# Side-chain swaps in a nanobody against TATA-box binding protein

The target is TATA-box binding protein from Pentapetalae, possibly a single domain of it.

Target sequence: MEELYYSSLYGGRVSYQRVETQNITQTVNIVASCDVKFNIKLERLAAAAISHGVVVYEPELFPGLVVWMKQPKIVLLIFASGKMVIAGAKVRDETYTAFANIYPVLKKIQQ

Starting nanobody, numbered sequentially like the target: QVQLQESGGGLVQPGGSLRLSCAASGTIVSEYAMGWYRQAPGKERELVASIGPNGNTIYAESVEGRFTISRDNVKNTLYLQMNSLKPEDTAMYYCRDKERKSWGQGTQVTVSS

The two are predicted to dock like this:
Amino acid sequence: MEELYYSSLYGGRVSYQRVETQNITQTVNIVASCDVKFNIKLERLAAAAISHGVVVYEPELFPGLVVWMKQPKIVLLIFASGKMVIAGAKVRDETYTAFANIYPVLKKIQQ
Amino acid sequence: QVQLQESGGGLVQPGGSLRLSCAASGTIVSEYAMGWYRQAPGKERELVASIGPNGNTIYAESVEGRFTISRDNVKNTLYLQMNSLKPEDTAMYYCRDKERKSWGQGTQVTVSS
């Protein structure tokens, strides 16, 4: 599995927070980033990723392709450079699961 | 058939706050990817914030930590809470149904000392 780097959207820093609550509610939003190190044809990805959730690609308004994944409940931002952001996770395993779900699709459209 | 009407814009001093509303009909704000965009004079329209049906959100780097997108499913309304406003936030703000590709009319936000 590709190693994930934690960063904010558009390359800022991301703070990882663990929620340890008994009687308090805290929101945890883990953001990770990754570089698959190959270019991605985002138009092809837009069609191929539909089974994973809601896919939006509007290159004239935003250069990345967005996937609001159903399981896990994660949002992915994927750029043509192969860089991507995985956000909305409550635990780190959700970021790895989201990547594992999308990576075969990325490899398939590469071919 | 999708109708989106923004409101809540206005003139505000730097550091101030505004809450934009987008009343929707012909779509359901909880079921589709929705977003706020802005366009400053002489610039291209750009993404400010998005929220998807799974509830996860995306923010432009320039507004992260200051703006919050949300929705009220009972009122079928999308919101943008804008805090710590800066002069560079001055723009026409638009609501969009990103899947149905529909725009609202826009509401002007002006941040001026």

All structures and outcomes here are model predictions, and none has been checked by experiment.

## A33S + I51K + N56L

If you make A33S + I51K + N56L in the starting nanobody, our parent, predicted binding falls sharply. The model cannot place this variant reliably, so only the old contacts are known. Binder A33, in CDR1, rests against target W68, which I51 in CDR2 only grazes. N56, also in CDR2, hydrogen-bonds with target W68 and the K73 backbone and lies against I74 and V75. Leucine has no side-chain hydrogen bonds to offer, but any of the swaps could be responsible.

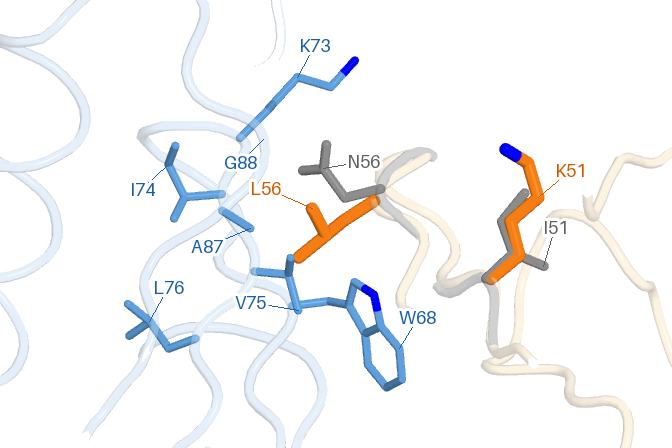
N56→L and I51→K overlaid on the parent's pose near target W68, K73 and V75, with old side chains gray, new ones orange and target residues blue. The close-ups each come from a single predicted structure, whose polar contacts are dashed; the text counts only contacts that most of the models share.

## A33I + Y59T + R96Y

What is modeled here is A33→I + Y59→T + R96→Y, and it appears to impair binding severely, leaving no dependable pose. Binder R96, in CDR3, forms a salt bridge with target E58 that neutral tyrosine cannot reproduce. Isoleucine at 33 also adds bulk beside target W68, while binder Y59 in CDR2 merely brushes target L9. Lost charge pairing and crowding are both plausible causes.

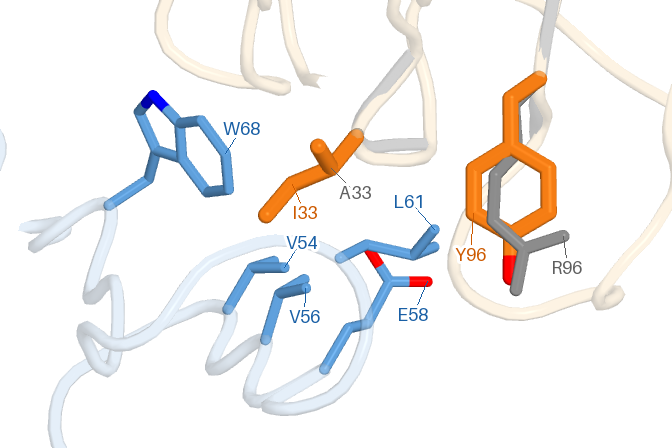
A33→I and R96→Y overlaid on the parent's pose, with target E58, L61 and W68.

## P53V + N54V + K98N

The predicted effect of P53→V + N54→V + K98→N on target engagement is a steep reduction, with no settled binding mode. In the parent's CDR2, P53 meets target V54, while N54 lies against target W68 and K73 and hydrogen-bonds to the backbone of M69 and I74. Valine lacks the amide suited to such bonds. Binder K98, in CDR3, touches target V56, and its share of the loss cannot be separated out.

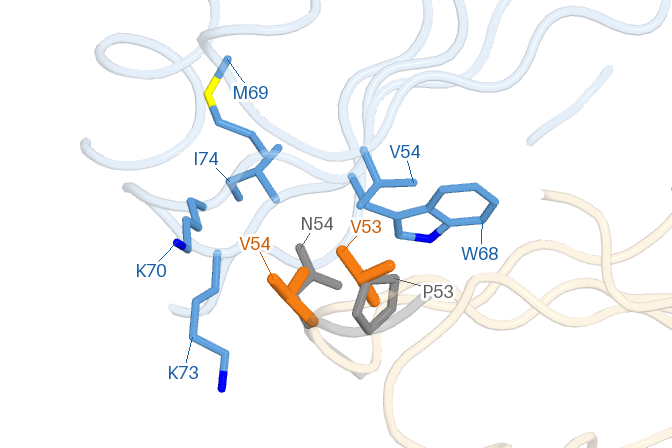
N54→V and P53→V overlaid on the parent's pose, with target V54, W68, M69 and I74.

## P53K

Computed for P53→K alone: much weaker binding, and no trustworthy pose. Proline puts a compact, nonpolar ring against target V54 and restricts the backbone of CDR2. Flexible, charged lysine probably gives up both the fit and the loop's shape.

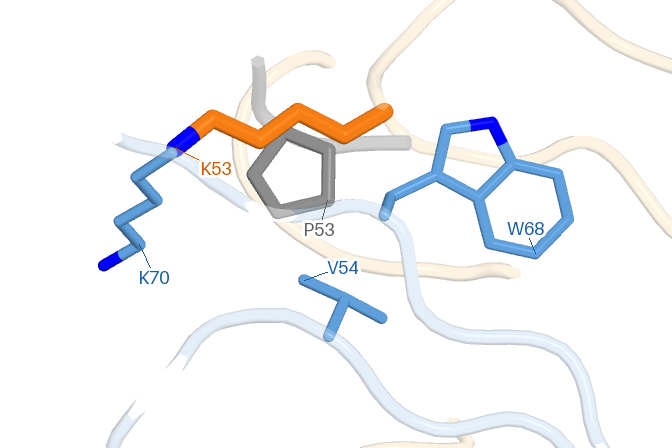
P53→K with target V54, W68 and K70.

## N54Y + I58E + K98N

N54→Y + I58→E + K98→N appears to impair binding heavily, and the predicted placement becomes uncertain. Binder I58, in CDR2, nestles among target V66, W68, V75 and L77. This hydrophobic strand surface is likely a costly place to bury glutamate. The variant also replaces binder N54's amide with a large ring and shortens the side chain facing target V56, so the cause remains open.

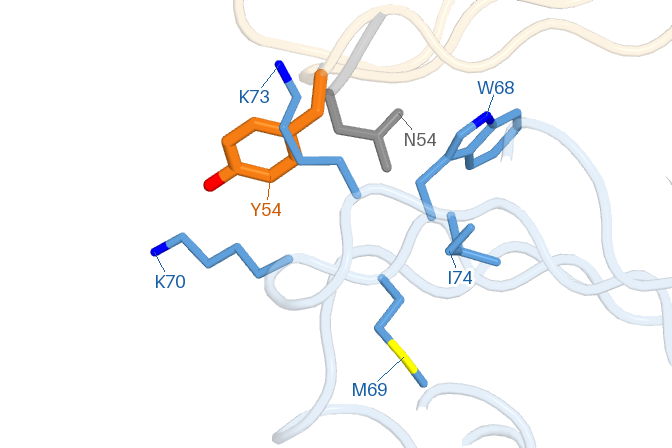
N54→Y overlaid on the parent's pose, with target W68, M69, K73 and I74.

## P53F + N54K + N56F

If you make P53→F + N54→K + N56→F, modeled binding drops steeply and no convincing complex emerges. The proline against target V54 disappears along with both CDR2 asparagines that bond to the target backbone. Larger side chains may simply not fit where the two chains approach so closely.

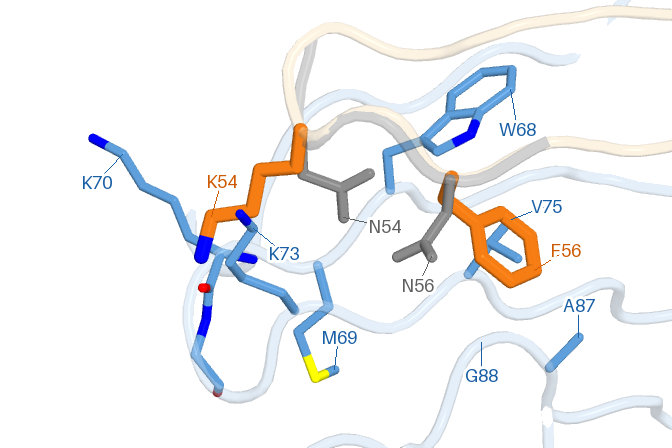
N54→K and N56→F overlaid on the parent's pose, with target W68, M69, K73 and V75.

## N54D + T57N

Next to be modeled is N54→D + T57→N, which appears to weaken binding greatly and leaves the pose unresolved. Aspartate is nearly the shape of asparagine, but it is charged and its side chain cannot donate hydrogen bonds. That could spoil binder 54's pairing with the backbone of target M69 and I74. Binder T57, in CDR2, only skims target V75, though its swap may contribute.

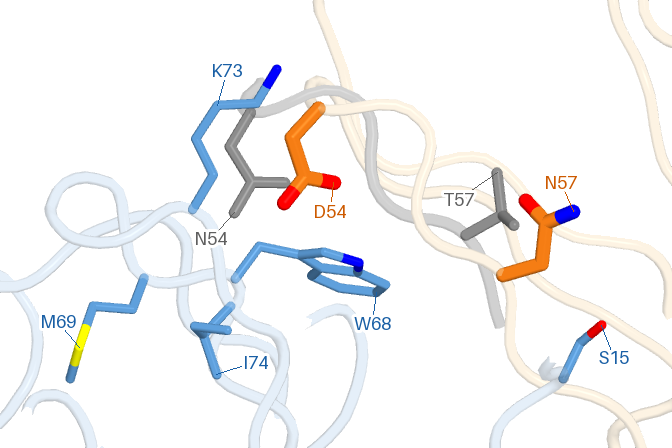
N54→D and T57→N with target W68, M69, K73 and I74.

## A33L + S50L + N56Y

The computed effect of A33→L + S50→L + N56→Y is greatly reduced engagement, without a reliable pose. Binder A33 and S50, the latter in CDR2, are small residues touching target W68, and N56 hydrogen-bonds to it through the backbone. Enlarging them all may leave the tryptophan too little room.

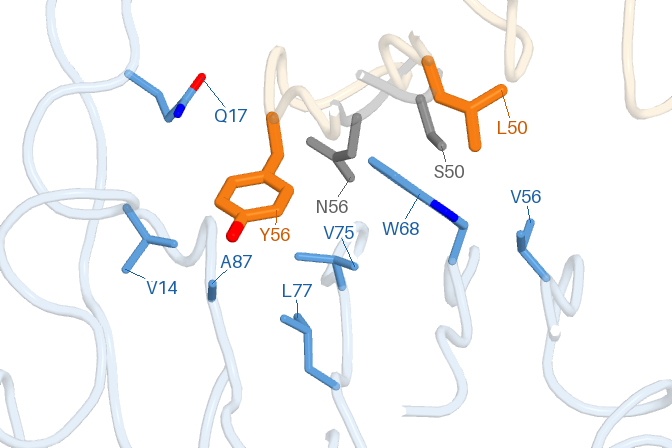
N56→Y and S50→L with target V56, W68, V75 and L77.

## P53D

Computed for P53→D: far weaker binding, with no credible placement. Aspartate brings a charge to where proline met nonpolar target V54. Since either sign of charge fares badly here, the loss of proline's shape and nonpolar surface is the likelier explanation.

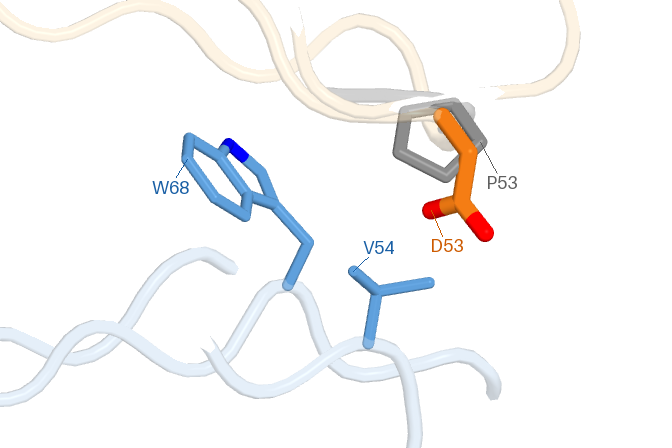
P53→D overlaid on the parent's pose, with target V54 and W68.

## I58V

I58→V appears to impair predicted binding, though less drastically than the preceding swaps. Binder V58 keeps the contact with target L77 but no longer reaches V66, W68 or V75. Valine is only one carbon smaller than isoleucine, which suggests that this patch needs precise filling as well as hydrophobicity.

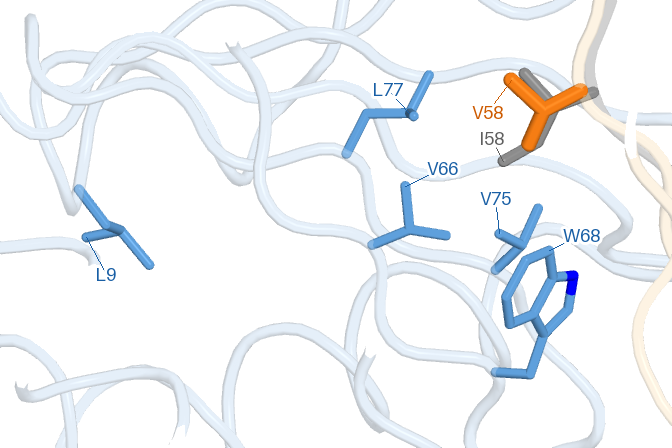
I58→V with target V66, W68, V75 and L77.

## A33Q + P53L

If you make A33→Q + P53→L, expected binding goes far down and the model finds no firm pose. Glutamine puts a longer, polar side chain beside target W68. Leucine could in principle preserve a nonpolar contact with target V54, but it cannot restrain the loop as proline does. Either change might be enough.

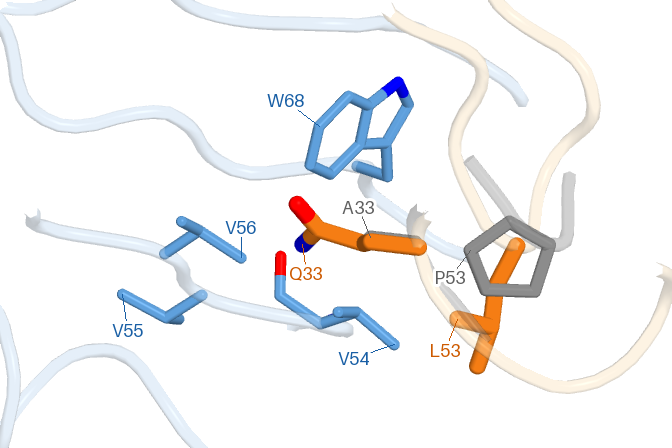
A33→Q and P53→L overlaid on the parent's pose, with target V54, V56 and W68.

## G52R + N54R

The modeled pair G52→R + N54→R appears to impair binding severely, with the nanobody's position left in doubt. Binder G52, in CDR2, makes only glancing contact with target W68, while N54 bonds to the target backbone. Two long, positive side chains may crowd this spot and could be repelled by target K73.

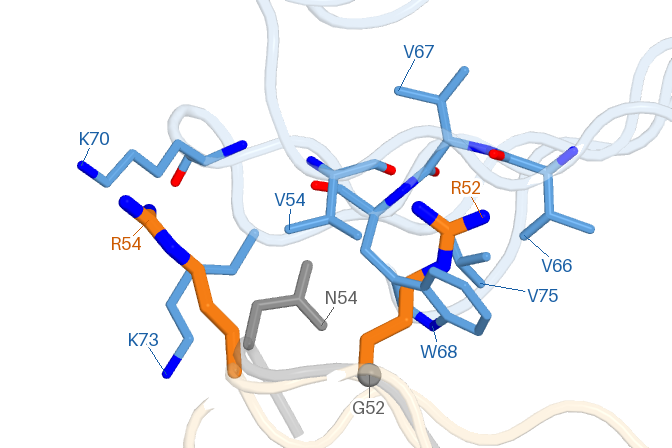
N54→R and G52→R overlaid on the parent's pose, with target W68, K70 and K73.

## S50M

The predicted effect of S50→M on target engagement is a clear reduction. Methionine still touches target W68, as serine does, but binder E99 in CDR3 loses its contact with target V54. The added bulk may nudge the nanobody out of position without gaining a new partner.

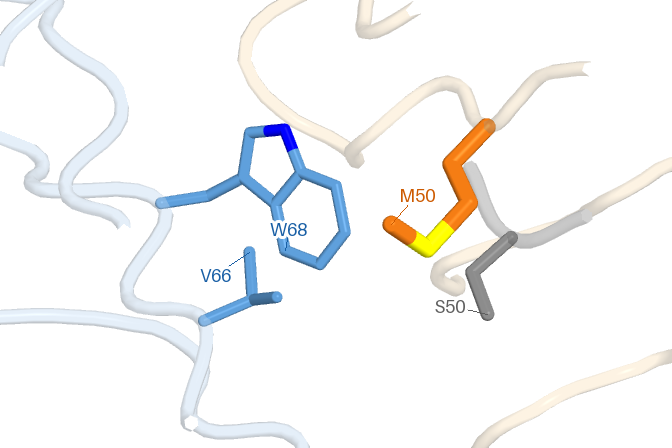
S50→M with target V66 and W68.

## G52Y

Computed for G52→Y: much weaker binding, and no well-defined complex. Glycine hardly contacts target W68, yet this swap alone is enough for the loss. Its value probably lies in the space it leaves or the backbone turn it permits, so light contact does not mean a position is free to change.

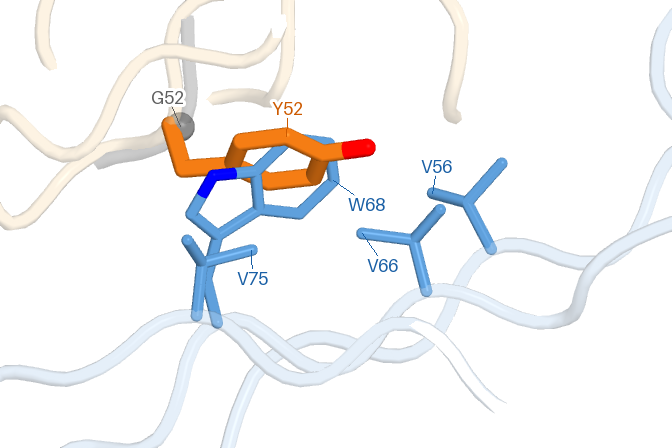
G52→Y overlaid on the parent's pose, with target V56, V66, W68 and V75.

## T57P + E99Q

T57→P + E99→Q appears to improve predicted binding, and this variant becomes the parent. The contacts do not explain the gain: binder P57 still only skims target V75, Q99 meets target V54 as glutamate did, and I58 loses touch with target W68. Proline may stiffen CDR2, and glutamine removes a charge beside a nonpolar residue, but neither swap is tested alone.

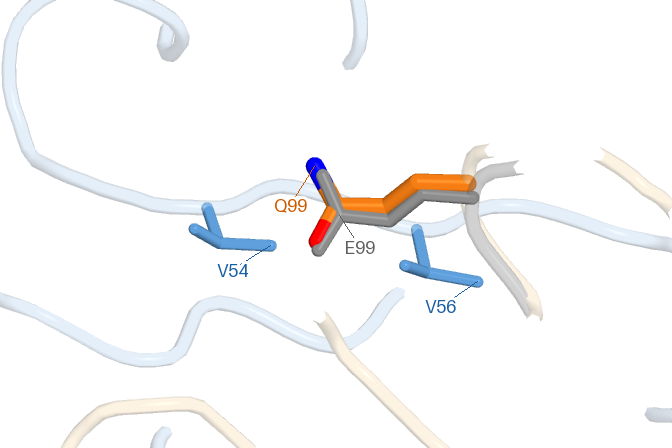
E99→Q with target V54 and V56.

## I58F

If you make I58→F in this new parent, predicted binding plunges and the pose becomes unreliable. The parent's isoleucine sits against target V66 and V75. Phenylalanine is also hydrophobic, but its broad, rigid ring may not fit. Together with the valine result, this points to a narrow size preference.

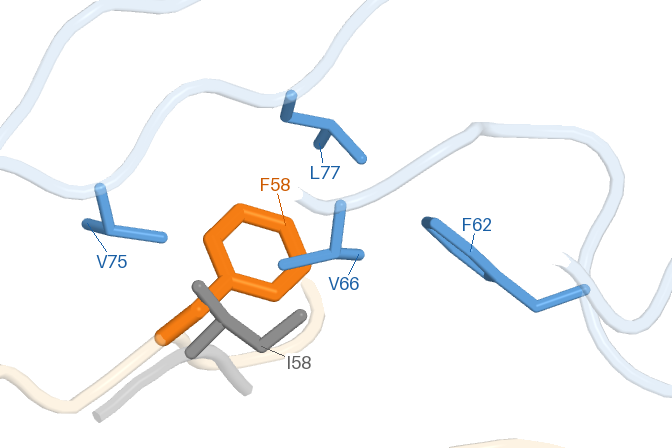
I58→F with target F62, V66, V75 and L77.

## K98I

What is modeled in this case is K98→I, and it appears to enhance binding, so it is carried forward. Binder K98 touches target V56 and E58, whereas isoleucine contacts only V56, a good match for a nonpolar side chain.

The framework contacts shift too. Binder R45 now leans on target L61, and binder L47 gains a backbone-to-backbone hydrogen bond with it. Meanwhile, binder Y37 loses its hydrogen bond to target E58, I58 leaves target V66, and R96 leaves target L61. Removing the long, charged lysine may let the nanobody settle differently.

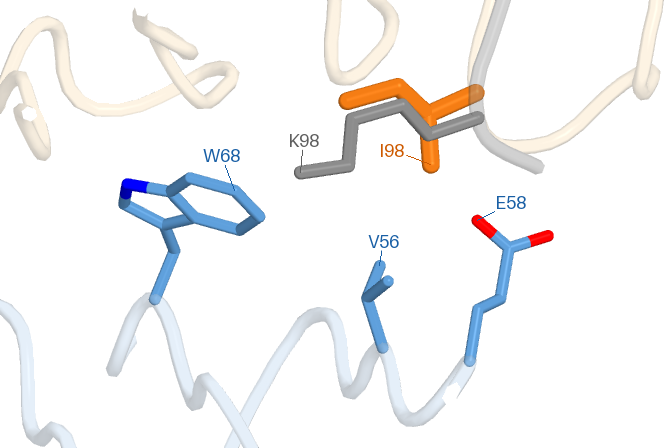
K98→I with target V56, E58 and W68.

## Y32T + I98S + Q99I

The predicted effect of Y32→T + I98→S + Q99→I is improved engagement over the parent, and these swaps are kept. Binder position 32, in CDR1, has no persistent target contact before or after. S98 retains the contact with target V56, I99 retains the one with target V54, and binder I58 regains target V66 and W68.

Isoleucine plausibly suits V54 better than glutamine does, although no swap is isolated here. Serine's presence suggests that position 98 need not be hydrophobic, so the earlier gain may owe more to removing lysine.

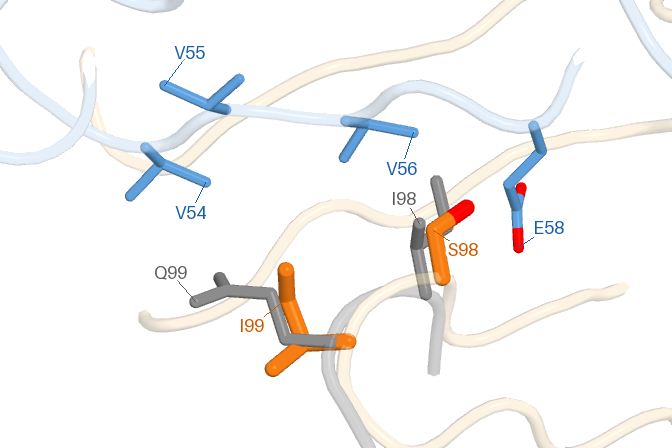
I98→S and Q99→I with target V54, V56 and E58.

## The resulting design

That last variant is the best overall. It differs from the start by Y32→T + T57→P + K98→S + E99→I, and is predicted to bind far better, with a confidently modeled interface.

Final sequence: QVQLQESGGGLVQPGGSLRLSCAASGTIVSETAMGWYRQAPGKERELVASIGPNGNPIYAESVEGRFTISRDNVKNTLYLQMNSLKPEDTAMYYCRDSIRKSWGQGTQVTVSS

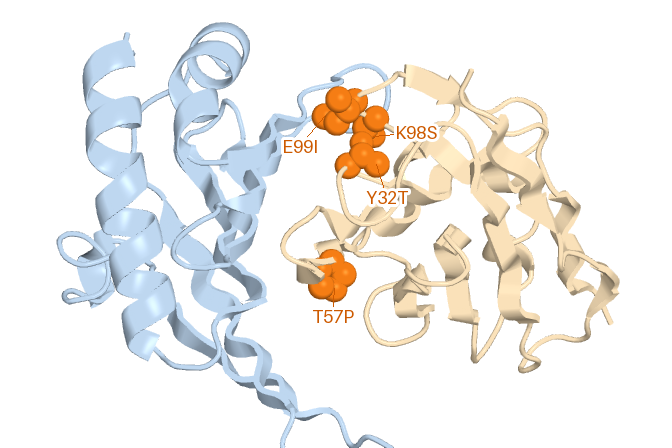
The whole final complex, with the target pale blue, the binder pale orange and the side chains that differ from the start as orange spheres.

## What this target wants from a binder

The predictions favor a close fit around target W68, with small residues at binder 33 and 50, glycine at 52 and proline at 53 against target V54. The best design keeps asparagines at 54 and 56, which hydrogen-bond to target W68 and the backbone of M69, K73 and I74, though neither is swapped alone. Isoleucine is preferred at 58, filling the patch formed by target V66, W68, V75 and L77, and proline is accommodated at 57.

In CDR3, the favored design retains R96's salt bridge with target E58 and presents uncharged residues to the valines: serine at 98 against target V56, and isoleucine at 99 against target V54. Binder framework residues Y37, R45, L47 and W103 gather around target L61, with L47 also meeting target F62.

The predictions argue against adding bulk near target W68, putting a charge in place of binder P53, or making binder I58 smaller or aromatic. Every gain involves CDR3 position 98 or 99 and leaves the main CDR2 contact residues unchanged.